The target was ATP-dependent dethiobiotin synthetase BioD from a Gammaproteobacteria bacterium.

Target sequence: MRGFLVTGTDTDVGKTWFMLKFGALLERENQDFHFLKPVESGCIEPNGDIIPKDAVQFSKLENAPLTTICKYMFKAYASPPKAAEMEGKSINIDQILNFIDKNKENDKNFINIVEGCGGFFSPIAQNKLTADLAESLKLPIILVVKNTLGCINHTLLSIQAIKKLNLDLKVIVLNNMSENTPLDNYSEISNYTSIPVVKLEYNQELSEEILKYIK

Starting minibinder sequence: SRREIHRAVENSEEYKAKERALNALKEAYERGASLEEIRRLIRELEEKLEALLEANKNAVEEAVYFVELKVKQARRYARLIGELSEERAAQ

Here is the predicted structure of the unmutated complex.
Amino acid sequence: MRGFLVTGTDTDVGKTWFMLKFGALLERENQDFHFLKPVESGCIEPNGDIIPKDAVQFSKLENAPLTTICKYMFKAYASPPKAAEMEGKSINIDQILNFIDKNKENDKNFINIVEGCGGFFSPIAQNKLTADLAESLKLPIILVVKNTLGCINHTLLSIQAIKKLNLDLKVIVLNNMSENTPLDNYSEISNYTSIPVVKLEYNQELSEEILKYIK
Amino acid sequence: SRREIHRAVENSEEYKAKERALNALKEAYERGASLEEIRRLIRELEEKLEALLEANKNAVEEAVYFVELKVKQARRYARLIGELSEERAAQ
Repeated sequence: MRGFLVTGTDTDVGKTWFMLKFGALLERENQDFHFLKPVESGCIEPNGDIIPKDAVQFSKLENAPLTTICKYMFKAYASPPKAAEMEGKSINIDQILNFIDKNKENDKNFINIVEGCGGFFSPIAQNKLTADLAESLKLPIILVVKNTLGCINHTLLSIQAIKKLNLDLKVIVLNNMSENTPLDNYSEISNYTSIPVVKLEYNQELSEEILKYIK
Repeated sequence: SRREIHRAVENSEEYKAKERALNALKEAYERGASLEEIRRLIRELEEKLEALLEANKNAVEEAVYFVELKVKQARRYARLIGELSEERAAQ
């Protein structure tokens, strides 16, 4: 399968925001792509129908049916295995892998973009972490980092975890989630790793620069 | 500009007709419409896609690229919905 796993240093670092900006860049470059987010927790349920807000945004941007992007939806704002348990259900890694295998695009011109859950060591299924999904997929990895105090530590820990598993970390995306970010963590992270770092500026398009690192 | 060219296409009657047909297909699937109705709506969408291509065949290069991209996306959407509807009907 041709594609990338998008993971993060933590929950709420802007993985979904990055995914949308990356998809928009790929569309502008006439590169075919397909989003995959097999599991979404924290879904809303207006009028009795569960709505996965992130996956719906992917479906709208890609113009693909939601059911080809996301299948397992839980209401509780918790890790997927915990959210499933709270609803009297379970979620195992084989369900996630089977969904990806069925719904991935196999055309050589397509790039499949899989969003992980939480940070790299966050639970995604019963007794399984996003790292376990990464090992099973063996996809190149894009690491999203929220540009905040302490993010250098989280980034370096994530890099070590990814390298320890012999996985291919292609690029680090430093996400500026507010208009005024006084910290220069770009220079600081770059001093401690040879992995390329690309900035995603507040409310701006993703730079084409990332394309040279993910070929 | 590219944005102005894309906006001009999006404001055309052929593009709006494609959007209405695509939205009708999406809504019908979400409501659980029969496979027969889904197939009819796919045929109607294809008619609008062909009209959109024809209306733009002599347009500037950027407009042609934009239309072809949107038609390709709509055709993929219709194929996926057709397949999902066949699976649902087989249940």

All the structures and binding effects described here were computed, and none was measured.

The first variant carried L69F, which in silico lowered affinity sharply relative to the starting design. Leu69, on the binder's fourth helix, had rested against the target's Glu27. With phenylalanine there, the binder could not be placed reliably, so there were no new contacts to read. The larger, stiffer ring may have been hard to accommodate among the neighbouring side chains.

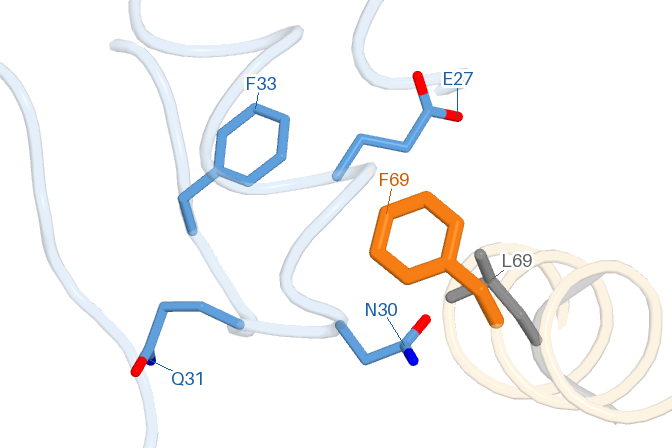
L69F near the target's Glu27, Asn30, Gln31 and Phe33, with the old side chain in gray, the new one in orange and target residues in blue. Dashes in these pictures mark polar contacts in a single prediction; some don't hold up in repeat predictions, and the text doesn't count them.

With L69E, the binder was predicted to be far looser than the starting design, which remained the current lead. Again no dependable binding mode emerged. Replacing the leucine with glutamate would put a negative charge beside the target's Glu27, making repulsion a plausible cause.

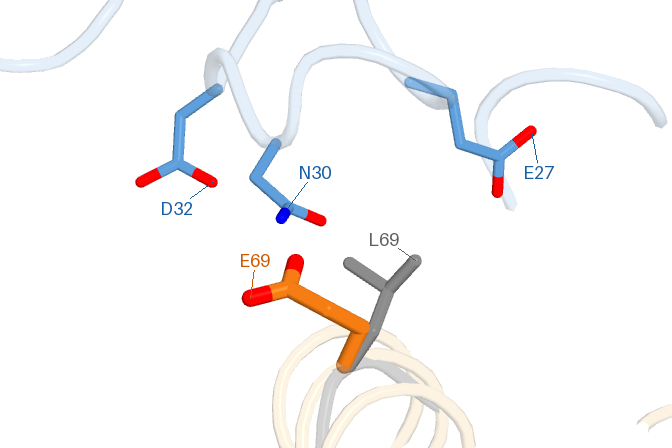
L69E laid onto the earlier design's pose, with the target's Glu27, Asn30 and Asp32.

Together, Y77S and E87D left the modelled hold on the target much weaker. On helix 4, Tyr77 had lain across the target's loop at Asn63, Ala64 and Pro65, while Glu87 had formed a salt bridge with the target's Lys102. The variant's placement was uncertain. Serine would give up most of that packing surface and aspartate would shorten the acid's reach, but their effects could not be separated.

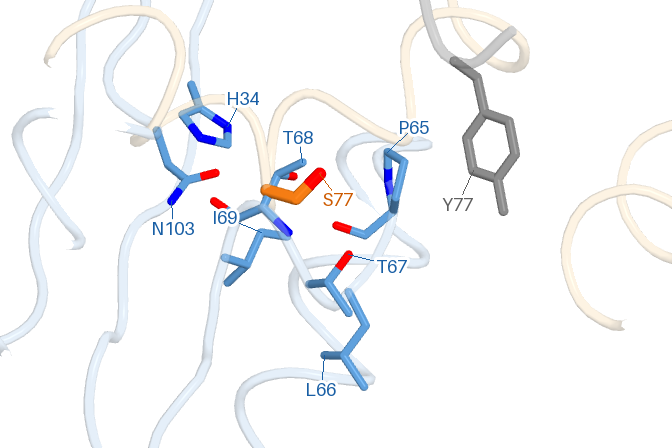
Y77S laid onto the earlier design's pose, with target residues including His34, Pro65, Thr67 and Thr68.

Introduced into the current lead on its own, Y77V produced a large loss in predicted binding, with no trustworthy model of the complex. Valine is hydrophobic but short, and it probably could not cover the target's Asn63 to Pro65 stretch as the tyrosine ring had.

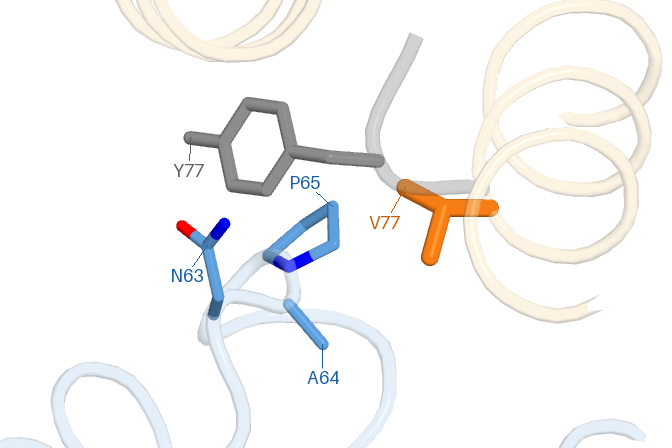
Y77V beside the target's Asn63, Ala64 and Pro65.

The form of the binder carrying L80S and I81F was computed to grip the target far less tightly. Leu80 and Ile81, neighbours on helix 4, had both packed against the target's Pro65, and the variant found no well-defined position. A proline ring offers a small nonpolar surface that suits aliphatic partners. Serine may have covered too little of it, phenylalanine may have crowded it, or both.

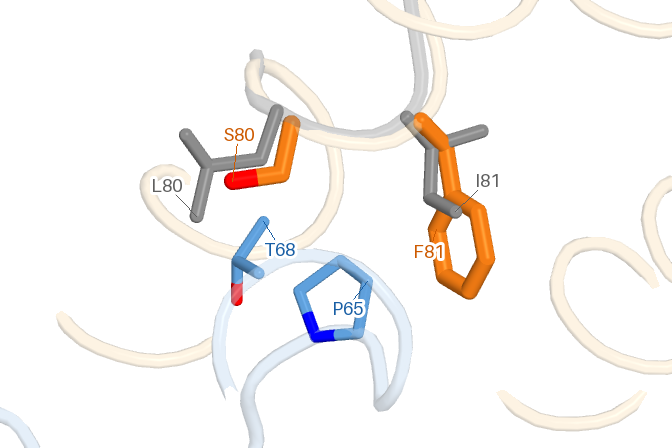
L80S and I81F laid onto the earlier design's pose, with the target's Pro65 and Thr68.

What Y65K did to predicted binding was improve it, and this variant became the current lead. Position 65 lay on the binder's fourth helix, but neither tyrosine nor lysine made a lasting contact with the target, so the contacts did not explain the gain. Lysine may have favored the helix or complemented the target's acidic surface from a distance.

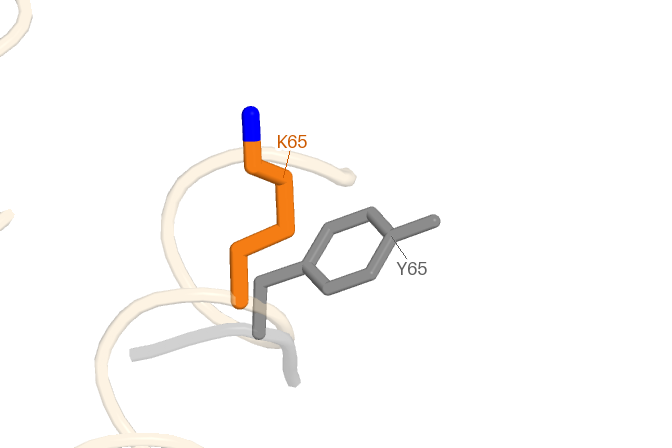
Y65K on the binder, with no target residue close enough to be drawn.

In silico, L69F on top of Lys65 lowered affinity steeply. Where Leu69 had leaned on the target's Glu27, the phenylalanine variant gave no reliable arrangement to inspect. The lysine at 65 evidently did not offset the cost of the ring.

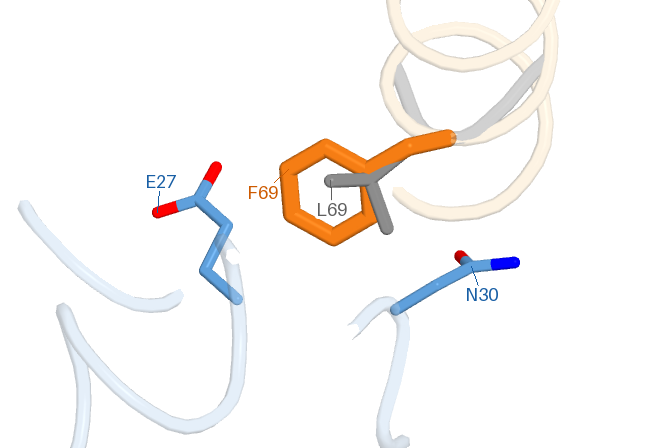
L69F laid onto the earlier design's pose, with the target's Glu27 and Asn30.

For I81R, the prediction was a far looser binder than the current lead. Ile81 had sat against the target's Pro65, and with arginine the docking became uncertain. A long, charged side chain was probably a poor partner for that compact nonpolar ring.

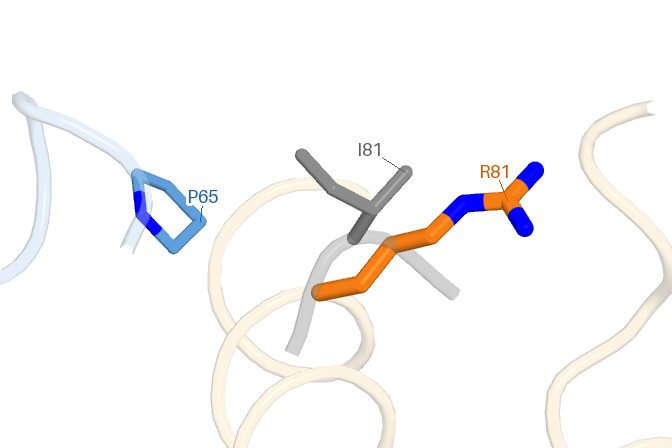
I81R next to the target's Pro65.

Q73L left the binder's computed hold much looser. Gln73, on helix 4, had hydrogen bonded to the target's Glu27, and the leucine variant could not be positioned with confidence. A leucine side chain cannot donate a hydrogen bond, so it may have left the carboxylate partly buried and short of a partner.

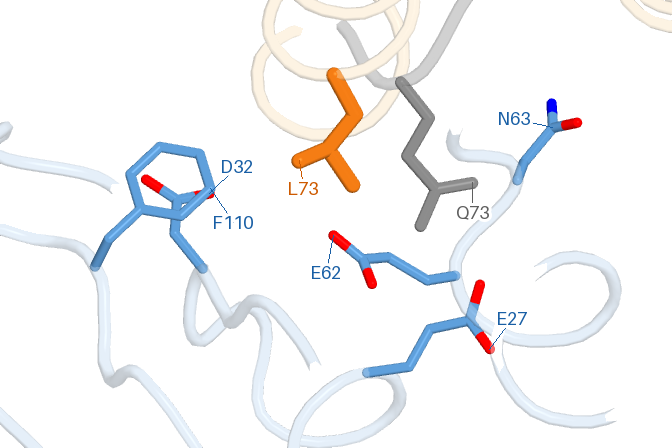
Q73L among the target's Glu27, Asp32, Glu62, Asn63 and Phe110.

Introduced together into the current lead, K72I and Q73M produced a large drop in expected binding. On helix 4, Lys72 had formed a salt bridge with the target's Asp32, next to the bond from Gln73 to the target's Glu27. No credible complex resulted. Both substitutions offered nonpolar groups to acidic residues, a likely mismatch, though neither could be blamed individually.

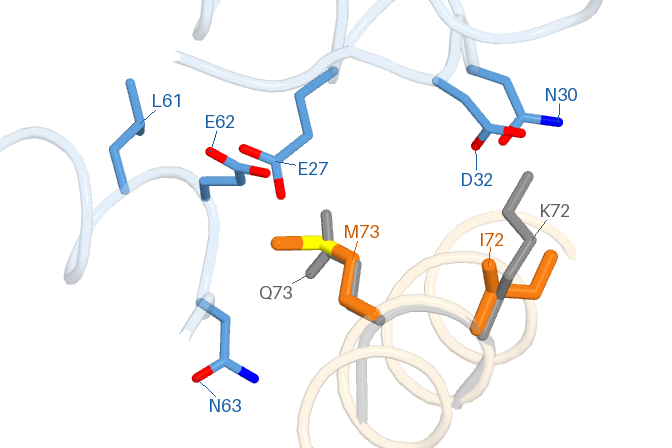
K72I and Q73M laid onto the earlier design's pose, with target residues including Glu27, Asn30, Asp32 and Asn63.

The form with K26F and R76N gripped the target much less tightly in the calculation, and its position was poorly defined. Lys26, on helix 2, had hydrogen bonded to the target's Asn63. Arg76, on helix 4, had been heavily engaged with the target, hydrogen bonding to His34, forming salt bridges with Glu62 and Glu105, and packing against Glu105 and Phe110. Asparagine lacks the length and charge to reproduce that network, although losing Lys26 may also have mattered.

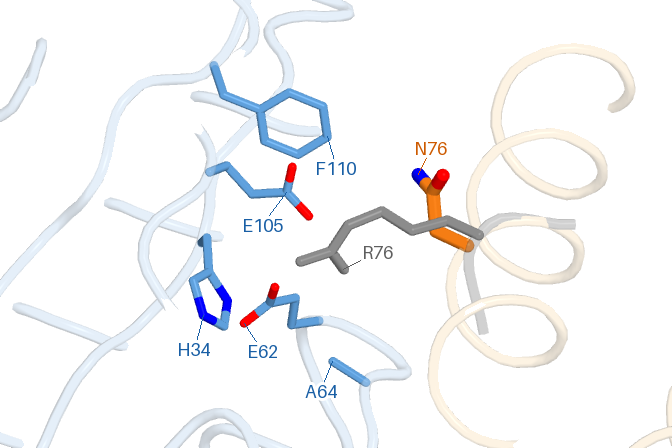
R76N laid onto the earlier design's pose, with the target's His34, Glu62, Ala64, Glu105 and Phe110.

The effect of R2W on predicted binding was to reduce it greatly. Arg2, on helix 1, had been close to the like charge of the target's Arg28, and tryptophan packed against that residue instead. Locally this looked like a favorable exchange, but the salt bridges from the binder's Arg79 and Glu87 to the target's Glu105 and Lys102, respectively, disappeared. Those distant losses may have outweighed any relief of repulsion.

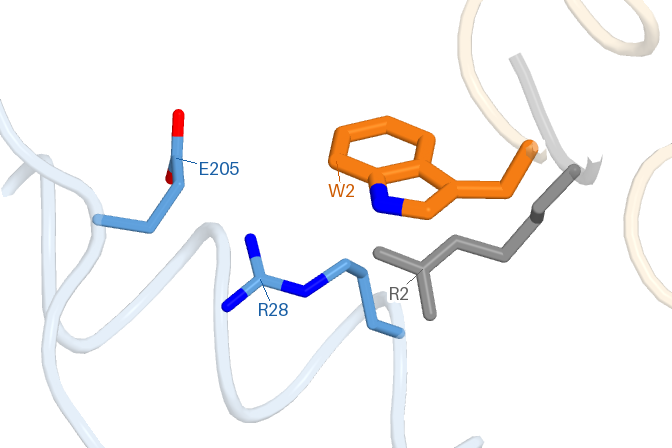
R2W with the target's Arg28 and Glu205.

In silico, I81V raised affinity, and it joined Y65K in the current lead. Valine kept the contact that isoleucine had made with the target's Pro65, and elsewhere the binder's Tyr29 gained a hydrogen bond to the target's Thr67. Trimming the side chain while keeping it branched and nonpolar may have let the binder settle better against the loop, which would also fit the poor showing of the larger residues tried here.

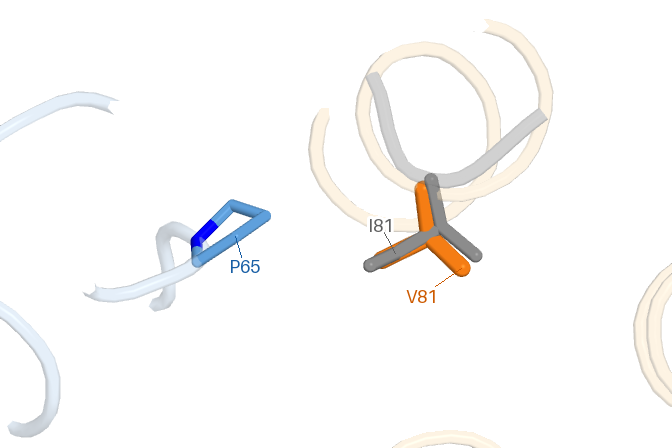
I81V against the target's Pro65.

With L69F added to this lead, the binder was predicted to be far looser. This time the model could be read: Phe69 kept the leucine's contact with the target's Glu27 and also reached Asn30, Gln31 and Asp32. However, the binder shifted, and its Glu87 lost the salt bridge to the target's Lys102. The ring touched more of the target, apparently at a cost to the overall fit.

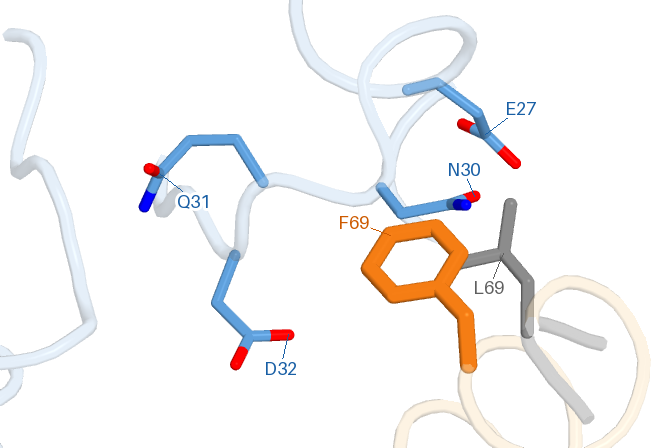
L69F with the target's Glu27, Asn30, Gln31 and Asp32.

Combined, L69F and K72R left the modelled hold far tighter than that of the current lead, and both were carried forward. Phe69 again spread from the target's Glu27 onto Asn30, Gln31 and Asp32. Arg72 preserved the lysine's salt bridge with the target's Asp32 and added a hydrogen bond to the backbone of Asn30. Elsewhere, the binder's Arg2 gained a salt bridge to the target's Glu29, and its Lys26 packed against the target's Asn63. Against that, the binder's Arg3 approached the like-charged target Arg28, and its Tyr29 hydrogen bond and Glu87 salt bridge were lost.

Only K72R distinguished this variant from the previous one, so arginine made the difference when Phe69 was present. Its guanidinium group, able to engage a carboxylate and the backbone at once, may have secured the loop against the ring. K72R was never tried with Leu69, so whether the ring itself helped remained open. Since both variants lost the Glu87 bridge, that loss alone was unlikely to explain the previous result.

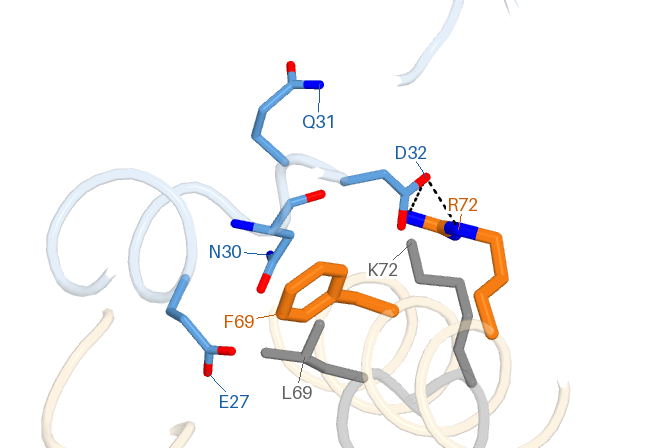
L69F and K72R with the target's Glu27, Asn30, Gln31 and Asp32.

Introduced into the current lead, F66Y produced essentially no net change in predicted binding and was not kept. Phe66, on helix 4, had rested on the target's Asn30, and tyrosine did the same. The ring presumably supplied the contact, with the hydroxyl adding little.

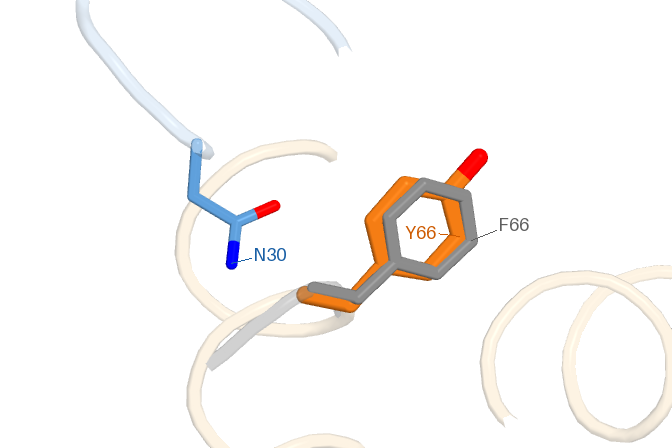
F66Y beside the target's Asn30.

The best design overall carried Y65K, L69F, K72R and I81V. It was predicted to bind far better than the starting design, and its interface was modelled with confidence.

Final sequence: SRREIHRAVENSEEYKAKERALNALKEAYERGASLEEIRRLIRELEEKLEALLEANKNAVEEAVKFVEFKVRQARRYARLVGELSEERAAQ

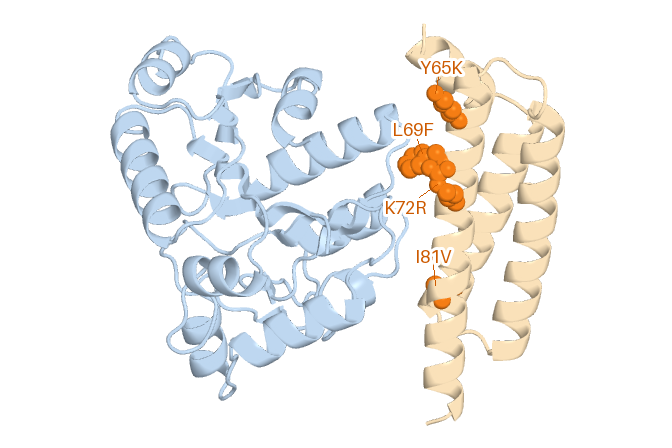
The whole final complex, with the target in pale blue, the binder in pale orange and the side chains that differ from the start as orange spheres.

Overall, the predictions favored a binder whose fourth helix met the target's acidic residues with positive charges and hydrogen bond donors. Arg72 served the target's Asp32 and the Asn30 backbone, Gln73 the target's Glu27, and Arg76 the target's His34, Glu62 and Glu105. The binder's Lys70 and Arg79 added salt bridges to the target's Glu27 and Glu105, respectively, though neither position was varied. From the first two helices, Arg2 and Lys26 lent support at the target's Glu29 and Asn63.

Against the target's loops, the predictions favored packing side chains of closely matched size. Around the target's Pro65, that meant the broad ring of Tyr77, leucines at 80 and 84, and a small valine at 81. Near the target's Asn30, either phenylalanine or tyrosine served at binder position 66, while phenylalanine at 69 was favored only alongside Arg72. Away from direct contact, lysine was preferred to tyrosine at binder position 65. The substitutions to avoid in the binder were an acid at 69, leucine at 73, a short side chain at 77, arginine at 81 and tryptophan at 2, along with the paired changes that stripped polar contacts from 72 and 73 or from 26 and 76, or replaced the aliphatic pair at 80 and 81.